Nanobody replacements against a Flavivirga aquatica protein

The target is the secretion system C-terminal sorting domain-containing protein of Flavivirga aquatica, possibly a single domain of it: MPNPVSNVGNLIIDASVNENQKITYAFYTMQGNITGPLKELNINKGCNQIIVDLASHSNFLSNTMYVLIVNGNGWTKSIQIVTNN

The starting binder is a nanobody, numbered sequentially along its chain: QVQLQESGGGLVQAGDSLRLSCAASGRTSSIIIMGWFRQAPGKEREFVAGISWSSGSTHYADFVKGRFTISRDNVKNTVYLQMNSLKPEDTAVYYCAALAVDPSGSPTELYDYWGQGTQVTVSS

Backbone model:
Amino acid sequence: MPNPVSNVGNLIIDASVNENQKITYAFYTMQGNITGPLKELNINKGCNQIIVDLASHSNFLSNTMYVLIVNGNGWTKSIQIVTNN
Amino acid sequence: QVQLQESGGGLVQAGDSLRLSCAASGRTSSIIIMGWFRQAPGKEREFVAGISWSSGSTHYADFVKGRFTISRDNVKNTVYLQMNSLKPEDTAVYYCAALAVDPSGSPTELYDYWGQGTQVTVSS
Repeated sequence: MPNPVSNVGNLIIDASVNENQKITYAFYTMQGNITGPLKELNINKGCNQIIVDLASHSNFLSNTMYVLIVNGNGWTKSIQIVTNN
Repeated sequence: QVQLQESGGGLVQAGDSLRLSCAASGRTSSIIIMGWFRQAPGKEREFVAGISWSSGSTHYADFVKGRFTISRDNVKNTVYLQMNSLKPEDTAVYYCAALAVDPSGSPTELYDYWGQGTQVTVSS
């Protein structure tokens, strides 16, 4: 189910992991192209809130589906978003 | 791992219709998005259409202009591309592609799994 978001503000991703690890995330168009930067961060074992700043992704088109991919050690999470405005 | 097998390509005349199929096998419960791309000789591969596996939301390249329709059958793990009003400019190898939950994915491309392609040739 796509999540409606504005082009401003934060997206919060909850992740529980078994070990300290480096994760990456990036947004993609449905065409498959990365849009905006690939981000890397370290997270600790246990529960984490990953804050994704949507304003740093300048060129989101309105009313458009994007896919956020988060990769960690042995897991991948995808979040489908639909922009408003 | 996901394997993709396209079928349904062939030689047709301008104005004809053709339906492509892409059957997915392997870890198909992990599929999130499927799409169709095409590559004509001497050109870069370009997106044609995509479909969200969970929601059924569809997305099309501008050049499609309502002529092509993507659809899915989650029971058969198959995606279809119905191509109507074909033009010689649609001549290309058509590839099926999938995003699936897989830790080996590429950070620069969304679609991790690709079929071998099926040739569509539209004569005038």

All structures and binding effects here are predicted by computation, not measured.

Q: The first mutant has I to V at position 32 in CDR1 and S to V at position 57 in CDR2. I32 rests against target S78, and S57 grazes target M65. What happens to predicted binding?

A: It strengthens, and this becomes the best design so far. V32 now meets target Q80. V57 takes over from binder H59 against M65, a plausible hydrophobic pairing.

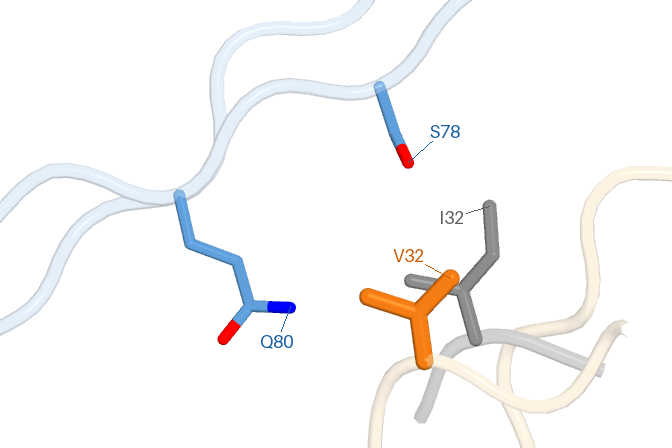
I to V at position 32 beside target S78 and Q80, with the old side chain gray, the new one orange and target residues blue. In every panel, a dashed line is a polar contact in that particular model; the text goes by what most predictions agree on, which may be fewer bonds.

Q: Is V to S at position 57, which removes the valine lying against target M65, favourable or unfavourable?

A: Neither; it is predicted to be neutral, and V57 stays. The serine makes no lasting contact, but binder H59 returns to M65 and may compensate. The earlier gain therefore probably owes more to V32.

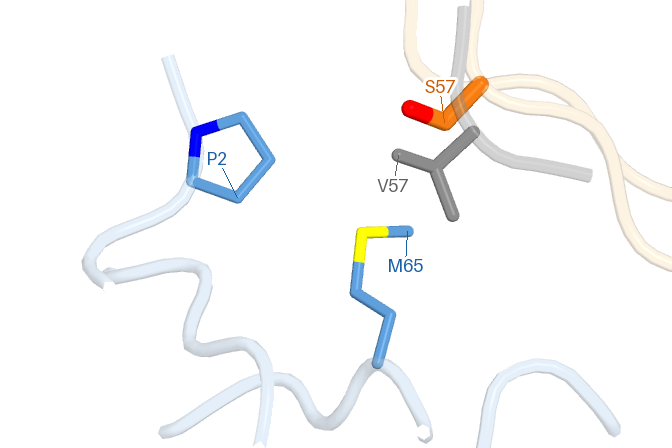
V to S at position 57, with target P2 and M65.

Q: The next mutant combines G to E at position 50, S to F at position 52 and Y to G at position 111. G50 skims target M30, S52 touches target M65 and hydrogen-bonds to Q80, and Y111 in CDR3 lies against M30 and bonds to its backbone. Is binding strength sacrificed?

A: Yes, a great deal is predicted to be lost, and the binder cannot be placed reliably. Crowding in CDR2 and the removal of hydrogen-bonding groups could both contribute.

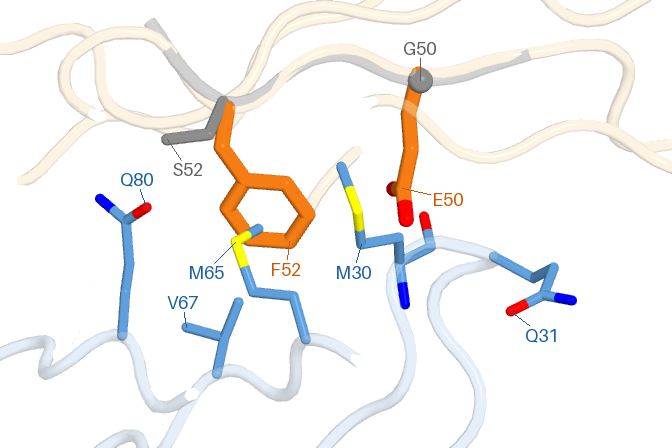
S to F at position 52 and G to E at position 50, overlaid on the earlier pose, with target M30, Q31, M65, V67 and Q80.

Q: Binder I33 contacts target M30 and V67, V57 contacts M65, and L110 sits among Y28, M30, G32, V67 and I69. Do I to L at position 33, V to I at position 57 and L to H at position 110 make a stronger or weaker binder?

A: A much weaker one is predicted, with no dependable pose. A polar histidine in that largely hydrophobic patch is a likely cause, though the other replacements may share the blame.

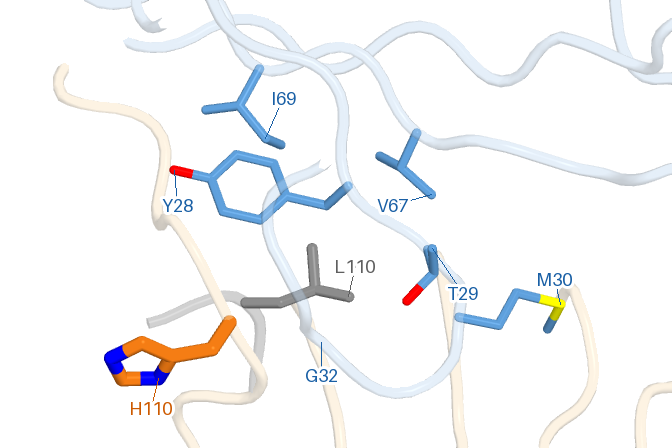
L to H at position 110, overlaid on the earlier pose, with target Y28, T29, M30, G32, V67 and I69.

Q: Is S to K at position 52 a neutral change, given that this serine touches target M65 and bonds to Q80?

A: No, it is predicted to be detrimental, and the pose becomes uncertain. A long, charged lysine probably cannot reproduce the close fit of a small hydroxyl.

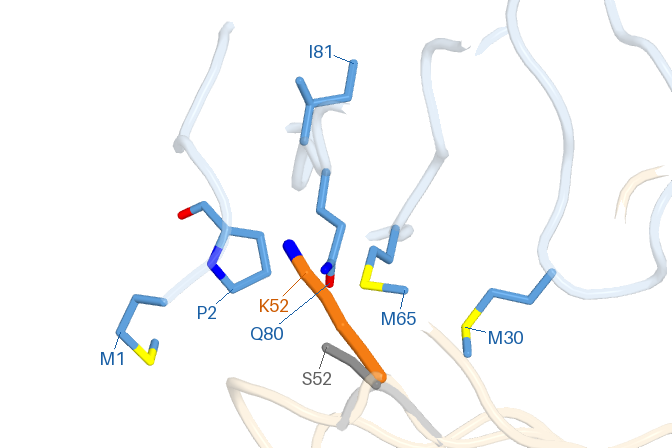
S to K at position 52, overlaid on the earlier pose, with target M1, P2, M30, M65, Q80 and I81.

Q: Binder S52 bonds to target Q80, S54 brushes Q80, and Y111 bonds to the M30 backbone. Do S to H at position 52, S to H at position 54 and Y to F at position 111 weaken the interaction?

A: Yes, the prediction is far weaker, without a trustworthy pose. The histidines may be too bulky, and phenylalanine lacks tyrosine's hydrogen-bonding hydroxyl.

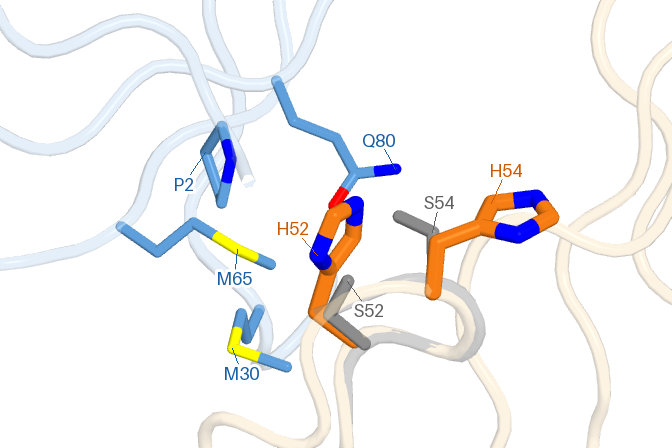
S to H at positions 52 and 54, overlaid on the earlier pose, with target P2, M30, M65 and Q80.

Q: What follows from I to F at position 33 with Y to F at position 111, where I33 meets target M30 and V67 and Y111 bonds to the M30 backbone?

A: Predicted binding falls sharply, and no clear pose emerges. A ring at position 33 may not fit, or the missing hydroxyl may matter; this pair cannot separate the two.

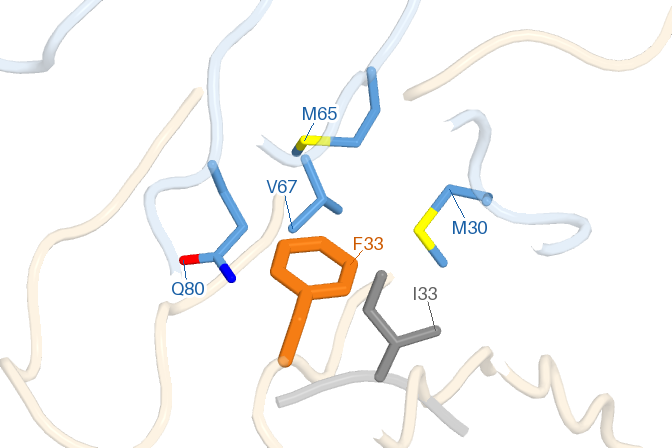
I to F at position 33, with target M30, M65, V67 and Q80.

Q: Binder S54 grazes target Q80, S55 touches P2, and Y111 rests against M30 and bonds to its backbone. Are S to Y at position 54, S to T at position 55 and Y to R at position 111 favourable or unfavourable together?

A: They are predicted to be strongly unfavourable, leaving the pose unresolved. Flexible arginine may be a poor substitute for the ring, although the larger CDR2 residues could also interfere.

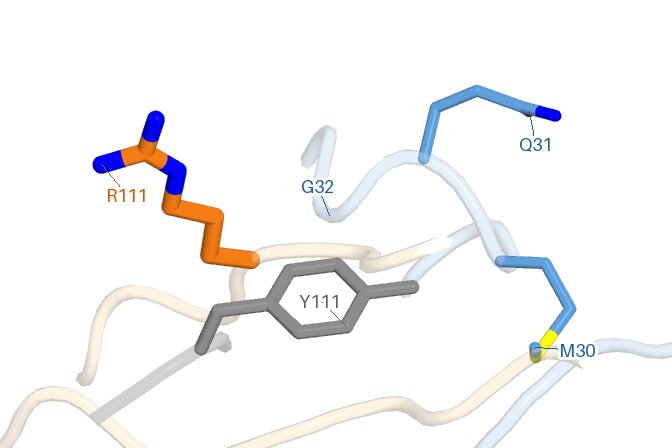
Y to R at position 111, with target M30, Q31 and G32.

Q: Do G to Q at position 50 and S to R at position 52 sacrifice strength, with G50 just reaching target M30 and S52 engaging M65 and Q80?

A: Yes, the computed loss is large, and the binder has no convincing placement. Both side chains grow considerably, suggesting again that this part of CDR2 has little spare room.

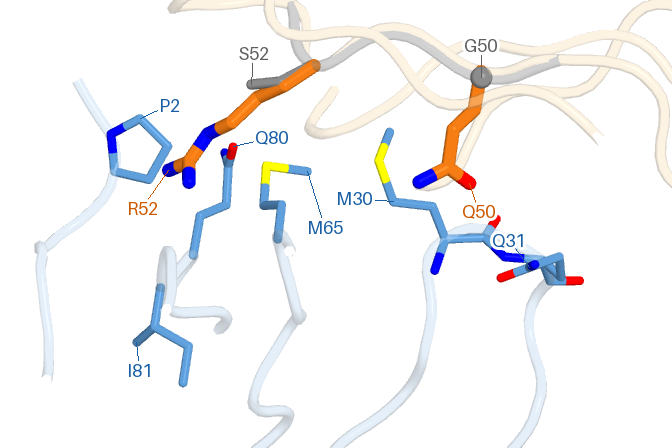
S to R at position 52 and G to Q at position 50, overlaid on the earlier pose, with target P2, M30, Q31, M65, Q80 and I81.

Q: Binder L110 nestles among target Y28, M30, G32, V67 and I69. Does L to Y at position 110 give a stronger or weaker binder than the best design so far?

A: A weaker one is predicted, with an unreliable pose. Like histidine, tyrosine brings a rigid ring and a polar group to a spot that seems to prefer aliphatic leucine.

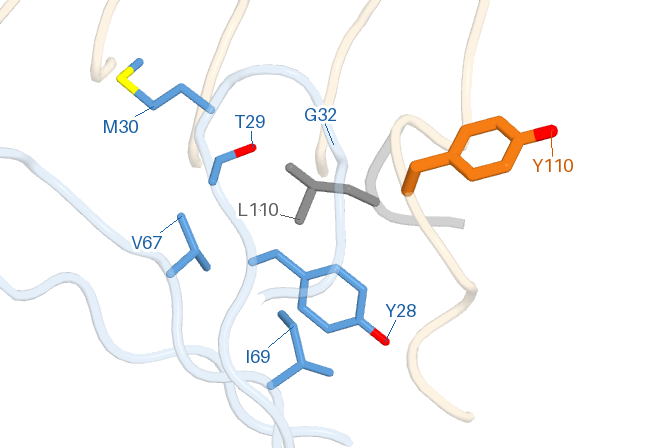
L to Y at position 110, overlaid on the earlier pose, with target Y28, T29, M30, G32, V67 and I69.

Q: Binder V32 touches target Q80, H59 touches M30 and bonds to Q31, and Y111 bonds to the M30 backbone. Is combining V to T at position 32, H to V at position 59 and Y to H at position 111 neutral?

A: No, it is predicted to be highly detrimental, with the pose in doubt. Valine cannot keep the bond to Q31, and histidine may fall short of the M30 backbone, but neither effect is isolated.

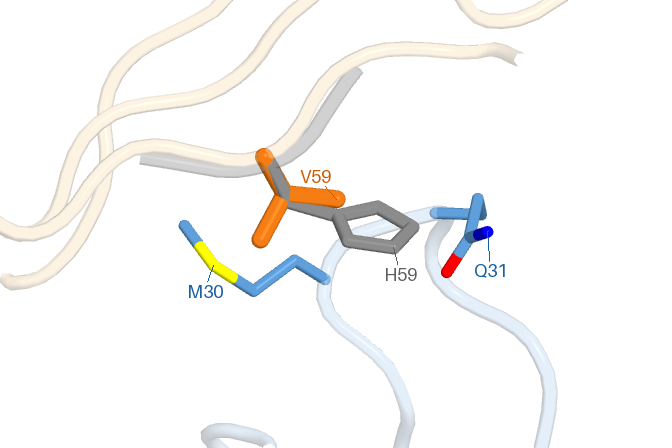
H to V at position 59, overlaid on the earlier pose, with target M30 and Q31.

Q: Does L to W at position 99 in CDR3, where the leucine only skims target V67 and I69, weaken the interaction?

A: No, it is predicted to tighten greatly, and this becomes the best design so far. W99 spreads across target Y28, M30, G32, V67 and I69, probably filling hydrophobic space that leucine left open. Binder I33 and L110 give up V67, while V101 gains target S78 and P103 forms a backbone hydrogen bond with T76.

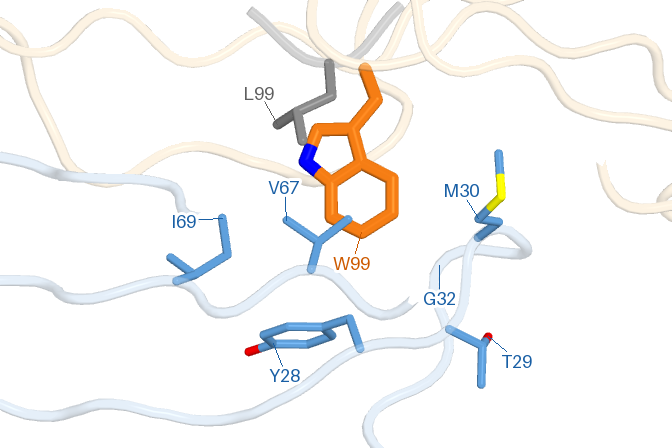
L to W at position 99, with target Y28, T29, M30, G32, V67 and I69.

Q: What does S to Y at position 106 do to binding, given that the serine hardly reaches target T76?

A: Predicted binding is essentially unchanged, so S106 stays. Tyrosine also only brushes T76, and its ring probably points away from the target.

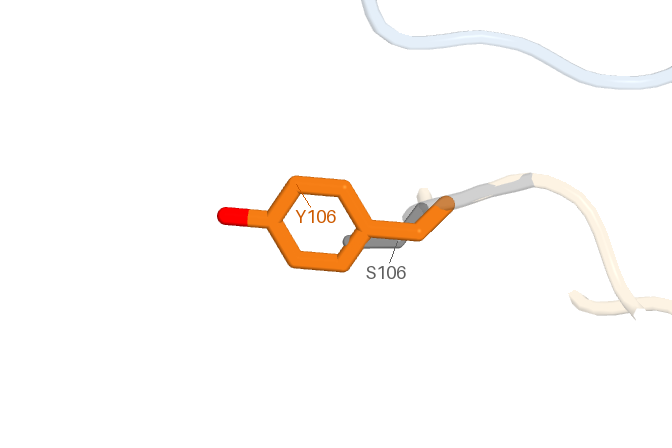
S to Y at position 106, with no target residue near enough to draw.

Q: Binder V101 lies against target T76 and S78, D102 grazes T76, and P103 bonds to T76 backbone to backbone. Are V to L at position 101, D to Y at position 102 and P to R at position 103 favourable or unfavourable?

A: They are predicted to be very unfavourable. All the new residues make only glancing contact, and the backbone bond disappears. The original stretch, with its rigid proline, probably shapes the loop to fit this target strand.

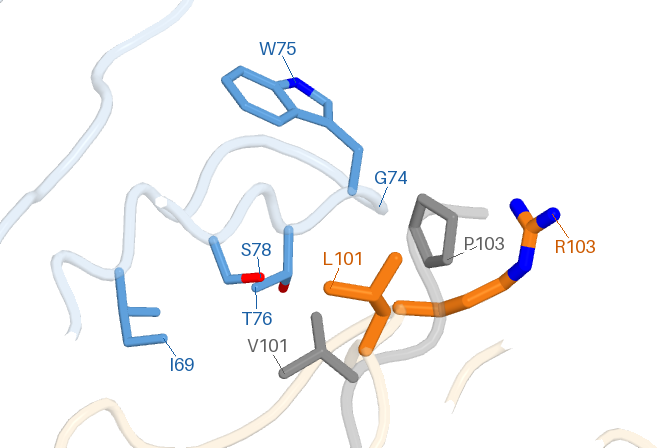
V to L at position 101 and P to R at position 103, with target I69, G74, W75, T76 and S78.

Q: Binder V32 touches target Q80, G105 skims G74, W75 and T76, and P107 skims N71 and T76. Do V to I at position 32, G to R at position 105 and P to N at position 107 sacrifice strength?

A: No, predicted strength improves, and all three enter the best design so far. I32 makes only faint contacts. R105 bonds to T76 through its own backbone, while N107 bonds to N71 and T76 through its backbone and to T76 through its side chain. Replacing proline frees a backbone NH, which may help, though no replacement can be credited alone.

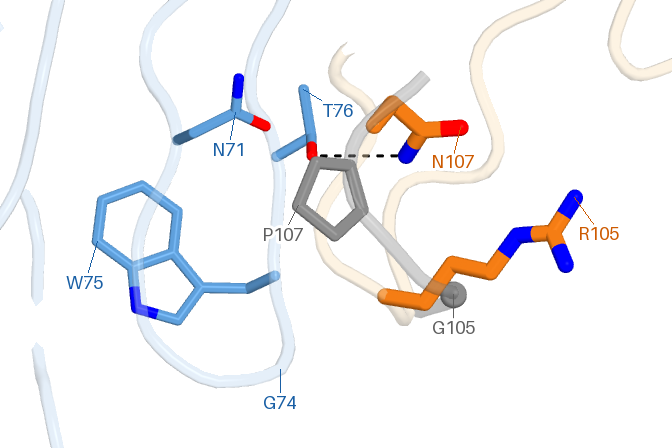
G to R at position 105 and P to N at position 107, with target N71, G74, W75 and T76.

Q: Binder S52 engages target M65 and Q80, S104 brushes G74 and W75, and N107 bonds to N71 and T76. Do S to I at position 52, S to H at position 104 and N to A at position 107 make a stronger or weaker binder?

A: A far weaker one is predicted, and the pose moves. I52 meets target M30 instead, H104 finds no stable partner, and A107 merely grazes Y28. Binder W99 also loses M30 and G32. The vanished hydrogen bonds probably helped hold the binder in place.

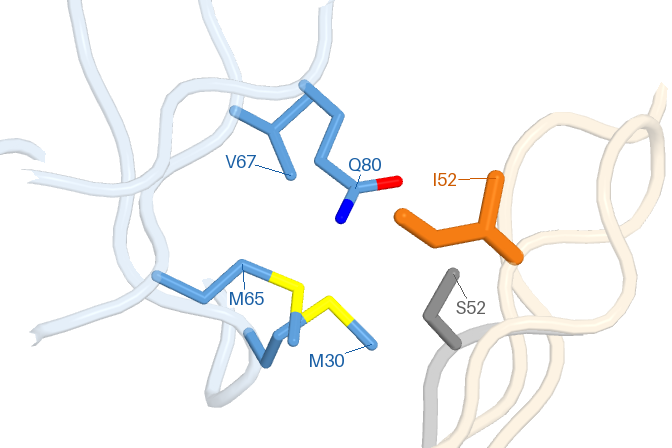
S to I at position 52, with target M30, M65, V67 and Q80.

The best design overall carries V57, W99, R105 and N107, with position 32 back at isoleucine. It is predicted to bind far better than the start, through a confidently modelled interface: QVQLQESGGGLVQAGDSLRLSCAASGRTSSIIIMGWFRQAPGKEREFVAGISWSSGVTHYADFVKGRFTISRDNVKNTVYLQMNSLKPEDTAVYYCAAWAVDPSRSNTELYDYWGQGTQVTVSS

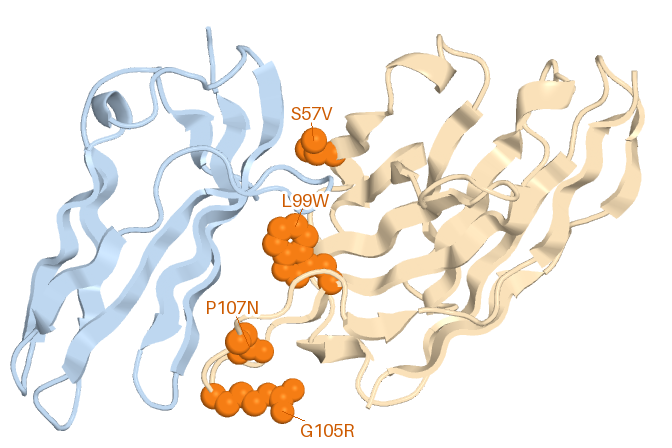
The final complex, with the target pale blue, the binder pale orange and side chains that differ from the start as orange spheres.

Q: What does this target want from a binder?

A: The predictions most clearly favour tryptophan at binder position 99, covering the hydrophobic patch around target Y28, M30, V67 and I69, with leucine beside it at 110. They favour a CDR3 that hydrogen-bonds along the target strand at T76, here through P103, R105 and N107, with V101 resting alongside. They also favour a small serine at 52 for target Q80, and keeping I33, H59 and Y111 around target M30, although those three were only changed in combinations. Positions 57 and 106 tolerate the alternatives tried. The changes to avoid, on these predictions, are larger side chains at 50 and 52, polar rings at 110, loss of the tyrosine at 111 and wholesale replacement of positions 101 to 103.